The target was a phosphonate transporter from Spirochaetota.

Target sequence: MNFSDLDLFEKLIIASDDDLDAVNFGIIGINNQNNVVIYNKAEEEYSSYHRNSVVGKNLFLDIAPCMNNYMVALKFEERDSFDETIPYVLSFKVKPAPVQLRLIKKDGNGFVLIKKG

Starting antibody Fv: VH: QVQLVQSGAEVKKPGASVKVSCKASGYNFLVYGISWVRQAPGQGIEWMGWITPRFLNINYAQKVQGRVTMTTDRSTSTAYMDLRSLRSDDTAVYYCARFIAYSLDGLTYDRGMDVWGQGTTVTVSS VL: DVVMTQSPLSLPVTLGQPASISCRSSQSLLHSNGNTYLNWFQQRPGQSPRRLIYKASNRDSGVPDRFSGSGSGTDFTLKISRVEAEDVGFYYCMQSVQSRFTFGGGTKVEIK

Computed backbone of the complex, before any changes:
């Protein structure tokens, strides 16, 4: 599965944990309360957080406050459905990094997908 | 052969708890939600709540909010409904049913309950 | 929560004749995605419920074509074009447009 696939949400829903860990882009899955339920290997390596320290915590309040804003968090709070890719700069570490974020919400399920460059 | 197989009948005293299991087979457990309903003797169907196994989204009926916990175990493809502080008016047949919770290629997103378990009779009496 | 009202509560029918059951909701069942999430279930005596109709008018797999659903907005109808003996039992409508699902009170179909 590729970051720009039109049917990416459908592929993510049916994917095994091993399939999610095999892709080369970050995958964060959040429930309808914005709590992390999916955190793949690519995202662990990129963020240096282990999934065991992240799963069950609020993405925007506890894990990635740099996303707690109009561009990311507000979309998940105010809209029921979207699939949008935006340029973004992540600051999980001391080094800011330009990325593409693909933000998906559908049927009460959320993904924040992270691709370098 | 999609199947939902529920645990056996239970007899409980008021104030106790009951945990009903619903084991799924024949489909990808992570793709569908599990809804729980109950039916008291001679009464209609009352929805109790649903859970989605992949995202663990949960919604409970207002009447049972605070007394019910719904969980899943993806390693055994099993959903659970735990009802606490039982009262005599909790006497009912409890059903699990799966529902299509996502729009997927080749699947019709319908949010209906297409496959049902056989039911679990829970009797609460002193 | 959305209130679902069925009528009639009891429906005596004659074999081979049509039957009609009404379901009314307290608010529209039209979802923002354009689908109407109204479902119909049959429960024969001593059995688990069985889905008949989803999205207001779609018959589920294996459901005889004598069953049909219609309606939109807040008013819905289940029709049986020619009642057979095996159609005896209870019929329920259910909305799944909201996160909390709700059932109608049920309609008992019985042979005169």
């Amino acid at each position: 599965m590729n970051f720009s696939d039109l049917d990416l949400f459908e592929k993510l829903i049916i994917a095994s944990d091993d399939d999610l860990d095999a892709v080369n882009f970050g995958i964060i899955g959040i429930n309808n309360q914005n709590n992390v339920v999916i955190y793949n290997k690519a995202e662990e390596e990129y963020s240096s957080y282990h999934r065991n320290s992240v799963v069950g915590k609020n993405l925007f309040l506890d894990i990635a406050p740099c996303m707690n804003n109009y561009m990311v968090a507000l979309k998940f709070e105010e809209r029921d459905s979207f699939d949008e890719t935006i340029p973004y700069v992540l600051s999980f570490k001391v080094k800011p990094a330009p990325v593409q974020l693909r933000l998906i919400k559908k049927d009460g399920n959320g993904f924040v997908l992270i691709k370098k460059g | 052969q999609v199947q939902l197989v529920q645990s056996g009948a239970e007899v409980k005293k008021p104030g106790a708890s009951v945990k009903v299991s619903c084991k799924a087979s024949g489909y990808n457990f992570l793709v569908y939600g599990i809804s729980w309903v109950r039916q008291a003797p001679g009464q209609g169907i009352e929805w109790m709540g649903w859970i989605t196994p992949r995202f663990l989204n949960i919604n409970y009926a207002q009447k049972v909010q605070g007394r019910v916990t719904m969980t899943t175990d993806r390693s055994t493809s099993t959903a659970y409904m735990d009802l606490r502080s039982l009262r005599s008016d909790d006497t009912a047949v409890y059903y699990c049913a799966r529902f299509i919770a996502y729009s997927l290629d080749g699947l019709t997103y319908d949010r209906g309950m297409d496959v049902w378990g056989q039911g679990t009779t829970v009797t609460v009496s002193s | 929560d959305v209130v679902m009202t069925q009528s009639p509560l009891s429906l005596p029918v004659t074999l081979g004749q049509p039957a009609s059951i009404s379901c009314r909701s307290s608010q529209s069942l039209l979802h923002s995605n354009g689908n109407t999430y109204l479902n119909w279930f049959q429960q024969r005596p001593g059995q688990s419920p069985r889905r008949l109709i989803y999205k207001a008018s779609n018959r589920d797999s294996g459901v005889p074509d004598r069953f049909s659903g219609s309606g939109s907005g807040t008013d819905f109808t289940l029709k049986i074009s020619r009642v057979e003996a095996e159609d005896v039992g209870f019929y329920y409508c259910m909305q799944s447009v909201q996160s909390r699902f709700t059932f109608g009170g049920g309609t008992k179909v019985e042979i005169k």

All structures were generated by a model, and the effects on binding were predicted from them rather than measured.

## Variant 1: VH R54Y

VH R54Y, in CDR-H2 (numbering is sequential along each chain), underperformed the starting design in silico. Neither the arginine nor the tyrosine version could be placed reliably on the target, so no contacts explained the difference. The starting design remained the running best.

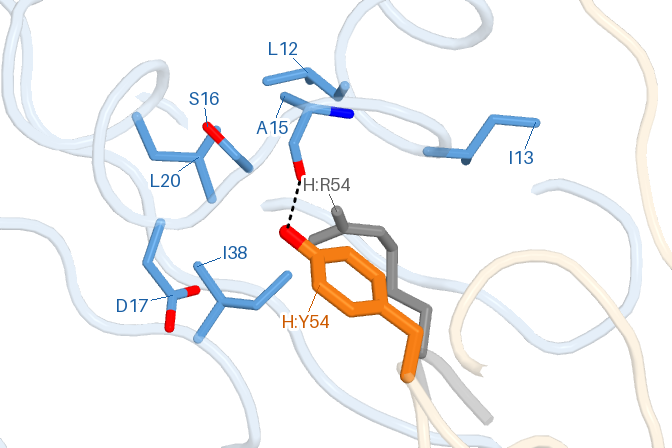
VH R54Y near target L12, I13, A15 and I38, with the old side chain in gray, the new one in orange and target residues in blue. Dashes in these pictures mark polar contacts in a single prediction; the text follows the consensus of the predictions, so the two can differ.

## Variant 2: VH R54K

With VH R54K, computed binding went up, and this variant became the running best. The Fv now had a well-defined position, in which VH K54 hydrogen-bonded to the backbone of target L12, I13 and A15 and lay against target I13 and I38. Backbone carbonyls at the end of a helix often lack partners, and lysine's compact ammonium group probably suited such a cluster.

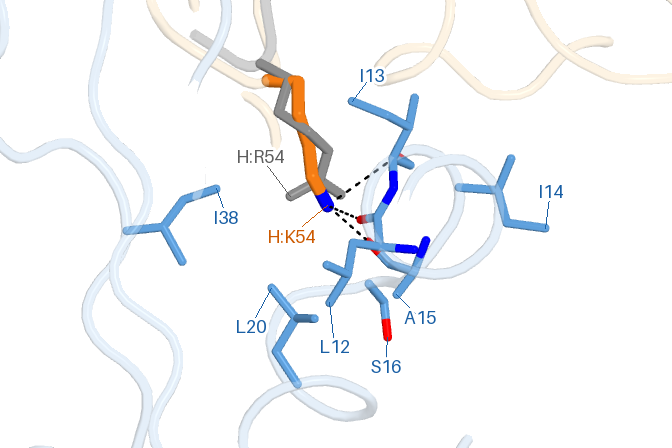
VH R54K beside target L12, I13, A15 and I38.

## Variant 3: VH N57S

VH N57S, also in CDR-H2, was predicted to bind far more weakly than the running best. VH N57 had rested against target N32 and hydrogen-bonded both to its backbone and to target N109. With serine, the complex became uncertain, perhaps because a short hydroxyl side chain could not bridge the same partners as an amide. Asparagine stayed.

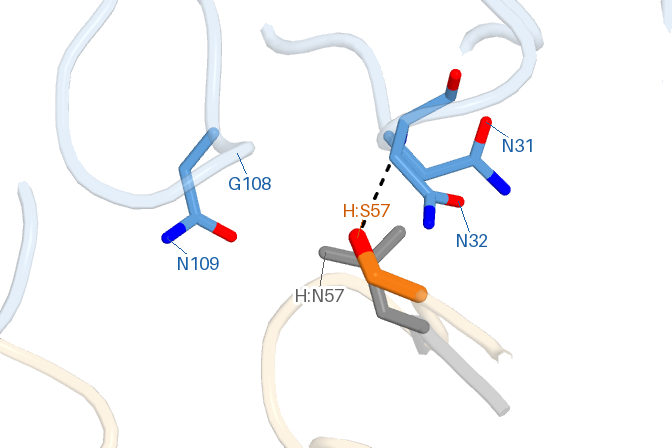
VH N57S with target N31, N32, G108 and N109.

## Variant 4: VH Y102M

The CDR-H3 replacement VH Y102M left computed binding about the same and was not kept. Methionine touched target I13, as tyrosine had, and also reached target D107. Elsewhere, VH F55 and N57 gained contacts, while VH N28 lost its hydrogen bond to the backbone of target I14. An aromatic ring seemed unnecessary for covering target I13.

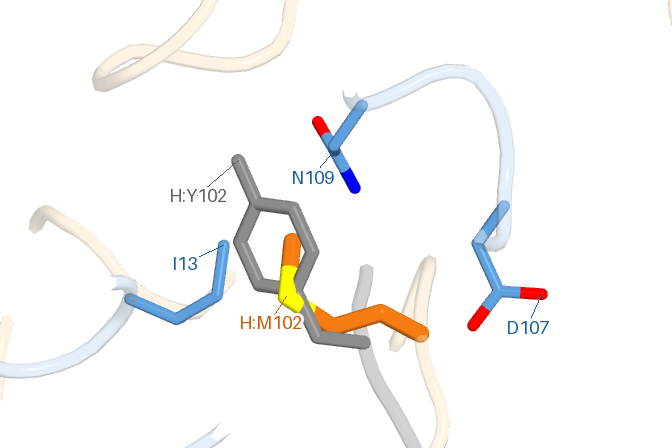
VH Y102M near target I13, D107 and N109.

## Variant 5: VH L30Q

In CDR-H1, VH L30Q performed on a par with the running best in silico. Leucine had only grazed the target, whereas glutamine hydrogen-bonded to the backbone of target I13, I14 and A15. CDR-H2 gained contacts too, but VH N28 and V31 lost theirs with target I14. Those losses, or the cost of removing water from an amide, may have cancelled the gains. Leucine was retained.

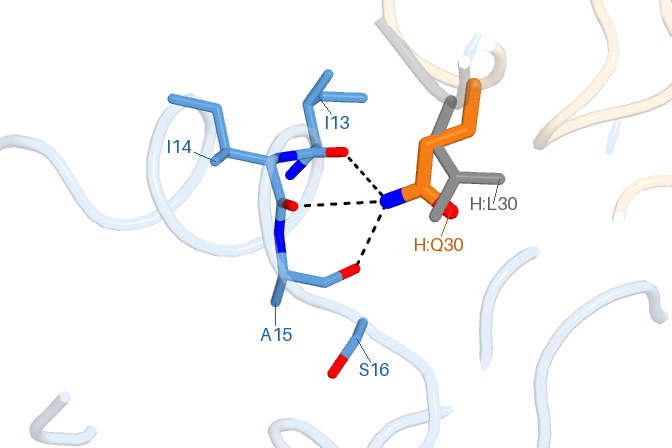
VH L30Q alongside target I13, I14, A15 and S16.

## Variant 6: VH A101I

Computed binding went down with VH A101I in CDR-H3, and alanine stayed. Both side chains made only glancing contact with target D107. However, VH S103 lost its backbone hydrogen bond to target K106, VH L104 lost its packing against target E10, and VH N28 lost its bond to target I14. The bulky, branched isoleucine may have shifted the loop, at a cost that a new bond from VH N57 to target G108 did not repay.

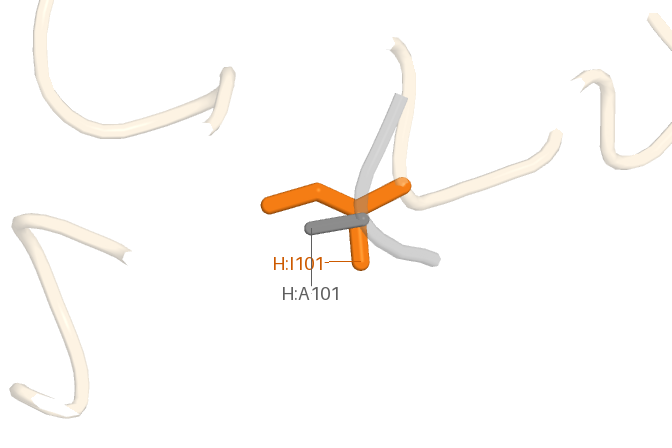
VH A101I, with no target residue close enough to be drawn.

## Variant 7: VH L104I

VH L104I, further along CDR-H3, was predicted to bind more tightly and joined VH K54 in the running best. Isoleucine sat against target E10 and I13, just as leucine had, and the only added contact was between VH F55 and target G29. Moving the branch closer to the backbone may have improved the fit, although the local contacts did not explain the gain.

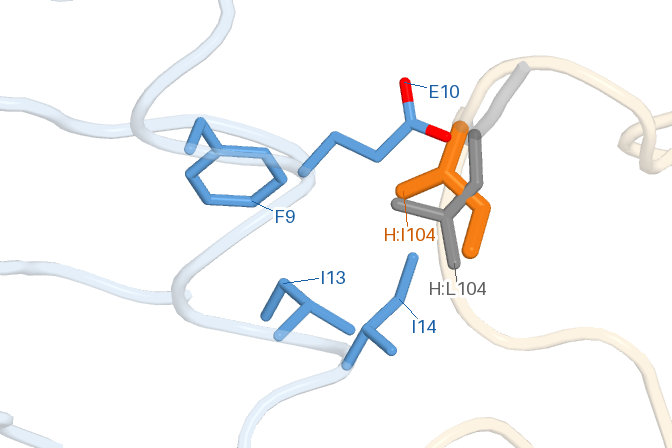
VH L104I next to target F9, E10, I13 and I14.

## Variant 8: VH F55Y

VH F55Y, in CDR-H2, sent computed binding sharply down and was discarded. Phenylalanine had nestled among target I13, G29, I30, V37, N109 and F111, a largely nonpolar pocket. The tyrosine variant had no dependable binding position. Its extra hydroxyl plausibly lacked either room or a hydrogen-bonding partner in that pocket.

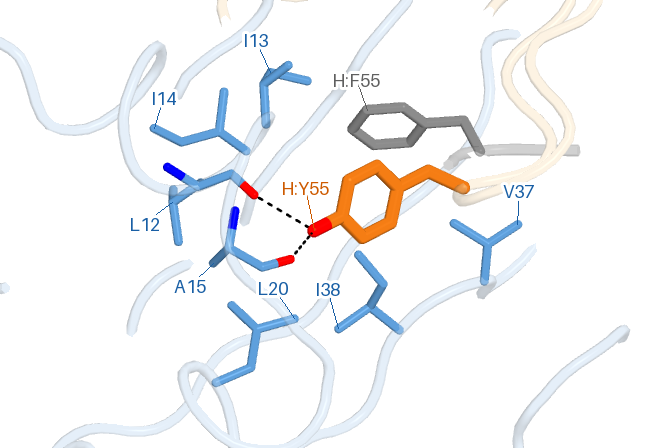
VH F55Y with target L12, I13, L20, V37 and I38.

## Variant 9: VH F55I

VH F55I was predicted to bind about as tightly as the running best, which stayed unchanged. Isoleucine kept contact with target G29, I30 and N109 and added N31, but gave up I13, V37 and F111. VH N57 switched a hydrogen bond from target N109 to the backbone of G108, and VH I104 reached target F9. The pocket apparently accepted a smaller, nonaromatic hydrophobic residue.

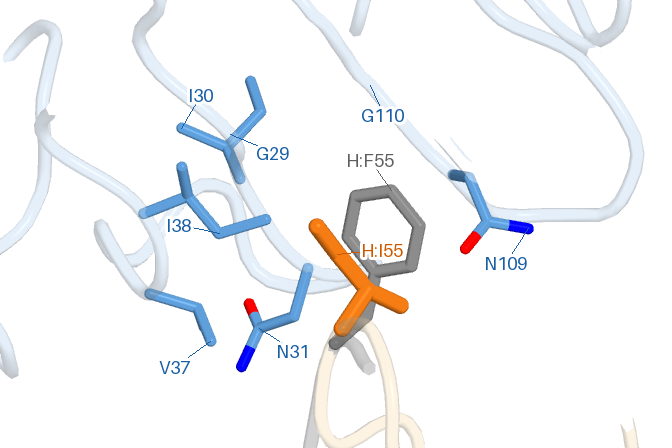
VH F55I among target G29, I30, N31 and N109.

## Variant 10: VH Y102W

VH Y102W underperformed by a wide margin in silico, so tyrosine remained. In the running best it lay against target I13 and N109, whereas tryptophan left the arrangement of the complex in doubt. Since methionine had been tolerated here, the likely problem was the size and rigidity of the indole ring.

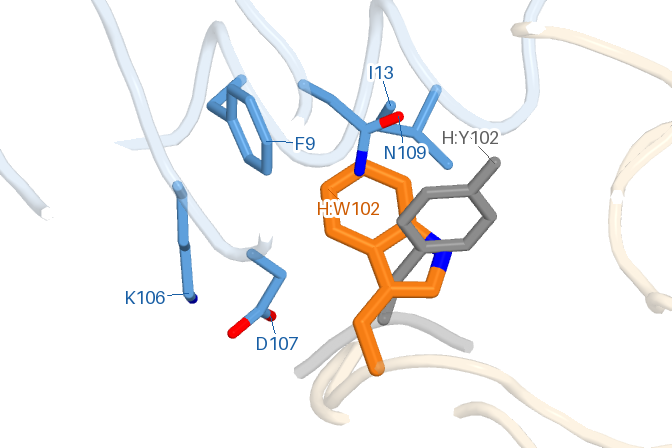
VH Y102W near target F9, I13, K106, D107 and N109.

## Variant 11: VH F55L

VH F55L outperformed the running best in silico and was carried forward. Leucine retained contact with target G29, V37, N109 and F111, lost I13 and I30, and added I38. VH N57 again exchanged its bond to target N109 for one to the backbone of G108. Isoleucine had produced that exchange without a gain, so leucine's fit against target V37, I38 and F111 was the more likely explanation.

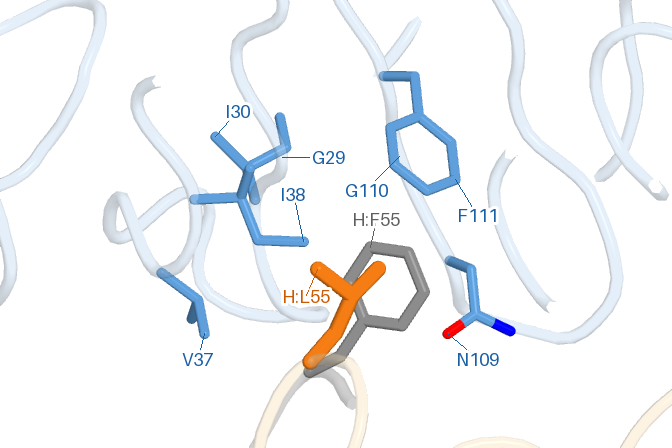
VH F55L among target G29, V37, I38, N109 and F111.

## Variant 12: VH L30F + D105K

With VH L30F + D105K, in CDR-H1 and CDR-H3, computed binding went up, and both replacements entered the running best. VH F30 brushed target I13 and A15, as leucine had, and extended that light contact to S16 and D17. VH D105 had placed a negative charge near target E10, whereas VH K105 made a backbone hydrogen bond to that residue. VH I104 also gained packing against target I13.

Relief of charge repulsion was a plausible contributor, although lysine formed no salt bridge. Neither replacement was tested alone, so the gain could not be assigned to either.

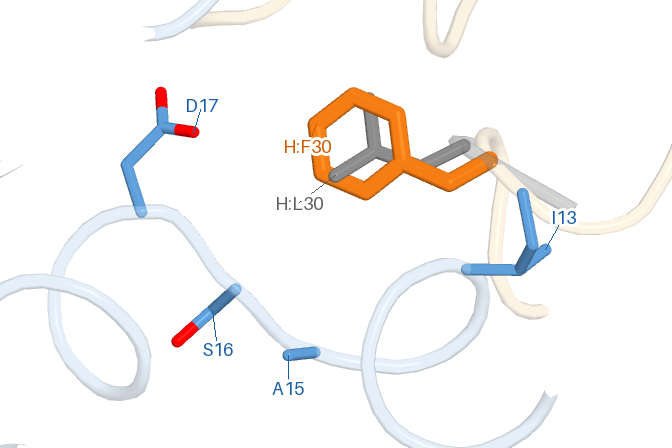
VH L30F beside target I13, A15, S16 and D17.

## Variant 13: VH L55W

The VH L55W variant was predicted to bind much more weakly and was dropped. Leucine had fitted among target G29, V37, I38, N109 and F111, but tryptophan gave no trustworthy complex. Taken with the tyrosine result, this suggested a pocket with little room for anything larger than phenylalanine.

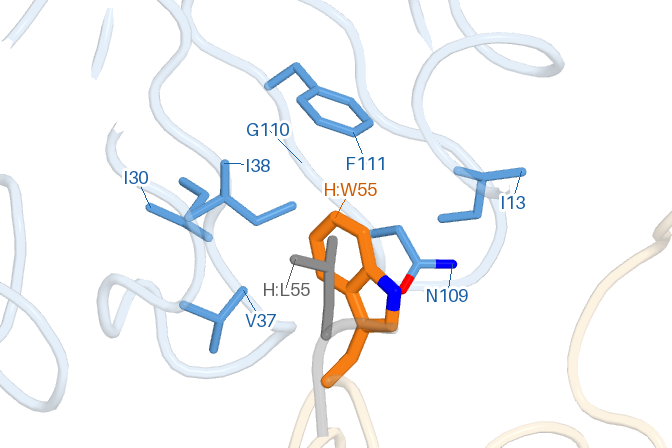
VH L55W with target V37, I38, N109 and F111.

## Variant 14: VH K54V

Computed binding went down steeply with VH K54V, and lysine stayed. VH K54 had continued to hydrogen-bond to the backbone of target L12, I13 and A15 while resting on I13. With valine, the Fv could no longer be positioned reliably. A short, nonpolar side chain cannot donate those bonds, which probably accounted for the loss.

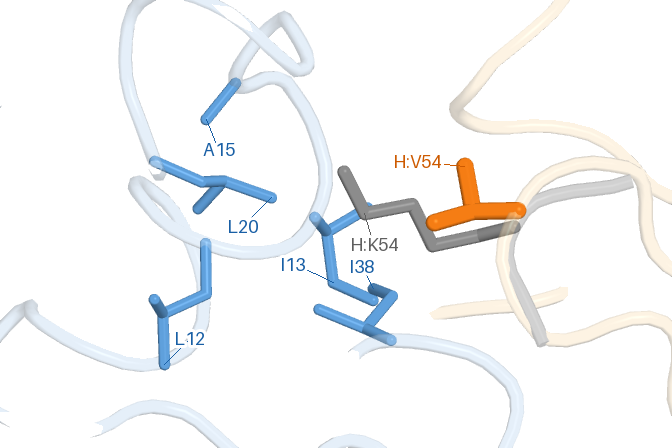
VH K54V near target L12, I13, A15, L20 and I38.

## Variant 15: VH K54F

VH K54F heavily underperformed the running best in silico and was not adopted. The placement of the Fv was again unclear. Phenylalanine offered more nonpolar surface than valine, but no substitute for lysine's bonds to the target backbone. Arginine and tyrosine, both able to donate hydrogen bonds, had also given uncertain complexes, so the donor's shape seemed to matter as well.

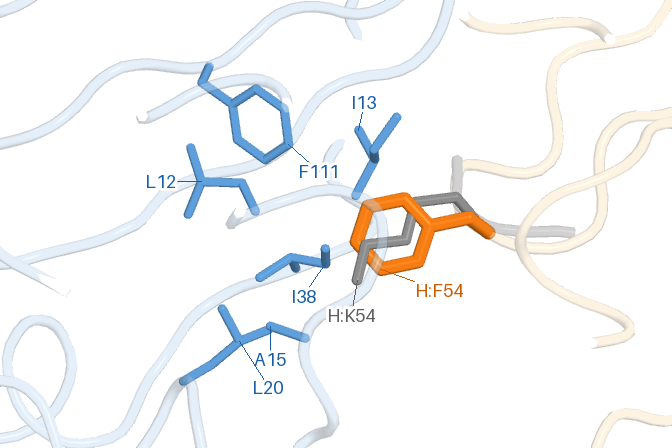
VH K54F near target L12, I13, A15, I38 and F111.

## The final design and the target's preferences

The overall best was variant 12, which carried VH L30F + R54K + F55L + L104I + D105K and an unchanged VL. It was predicted to bind far more tightly than the starting design, through a confidently modelled interface.

Final sequence: VH: QVQLVQSGAEVKKPGASVKVSCKASGYNFFVYGISWVRQAPGQGIEWMGWITPKLLNINYAQKVQGRVTMTTDRSTSTAYMDLRSLRSDDTAVYYCARFIAYSIKGLTYDRGMDVWGQGTTVTVSS VL: DVVMTQSPLSLPVTLGQPASISCRSSQSLLHSNGNTYLNWFQQRPGQSPRRLIYKASNRDSGVPDRFSGSGSGTDFTLKISRVEAEDVGFYYCMQSVQSRFTFGGGTKVEIK

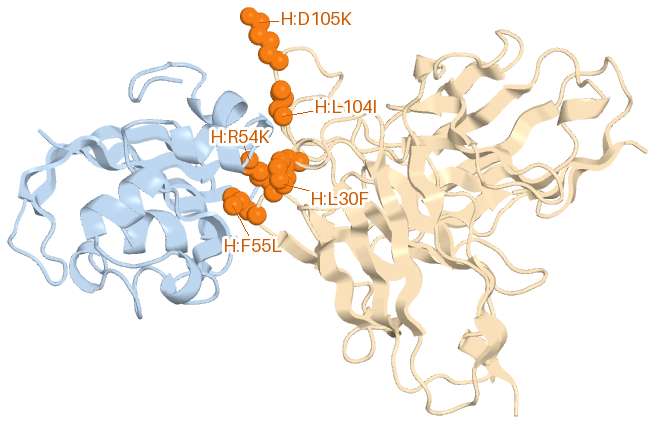
The whole final complex, with the target in pale blue, the binder in pale orange and the side chains that differ from the start as orange spheres.

The predictions favored an interface carried by VH and centered on CDR-H2. They called for lysine at VH 54 to engage the backbone of target L12, I13 and A15, and a medium-sized hydrophobic residue at VH 55, preferably leucine, against target V37, I38 and F111. At VH 57 they preferred asparagine, which bonded to the backbone of target N32 and G108. Between these, VH L56 covered target V37.

In CDR-H3, the predictions favored a small residue at VH 101, tyrosine or methionine at VH 102, and isoleucine at VH 104 against target E10 and I13. Lysine at VH 105 and phenylalanine at VH 30 were supported only as a pair. VH N28 and V31 met target I14, and framework VH R74 formed a salt bridge with target D17, although these positions were never varied.

The choices to avoid, judging by computed binding, were giving up lysine at VH 54, placing tyrosine or tryptophan at VH 55, shortening VH 57 to serine, and adding bulk at VH 101 or 102.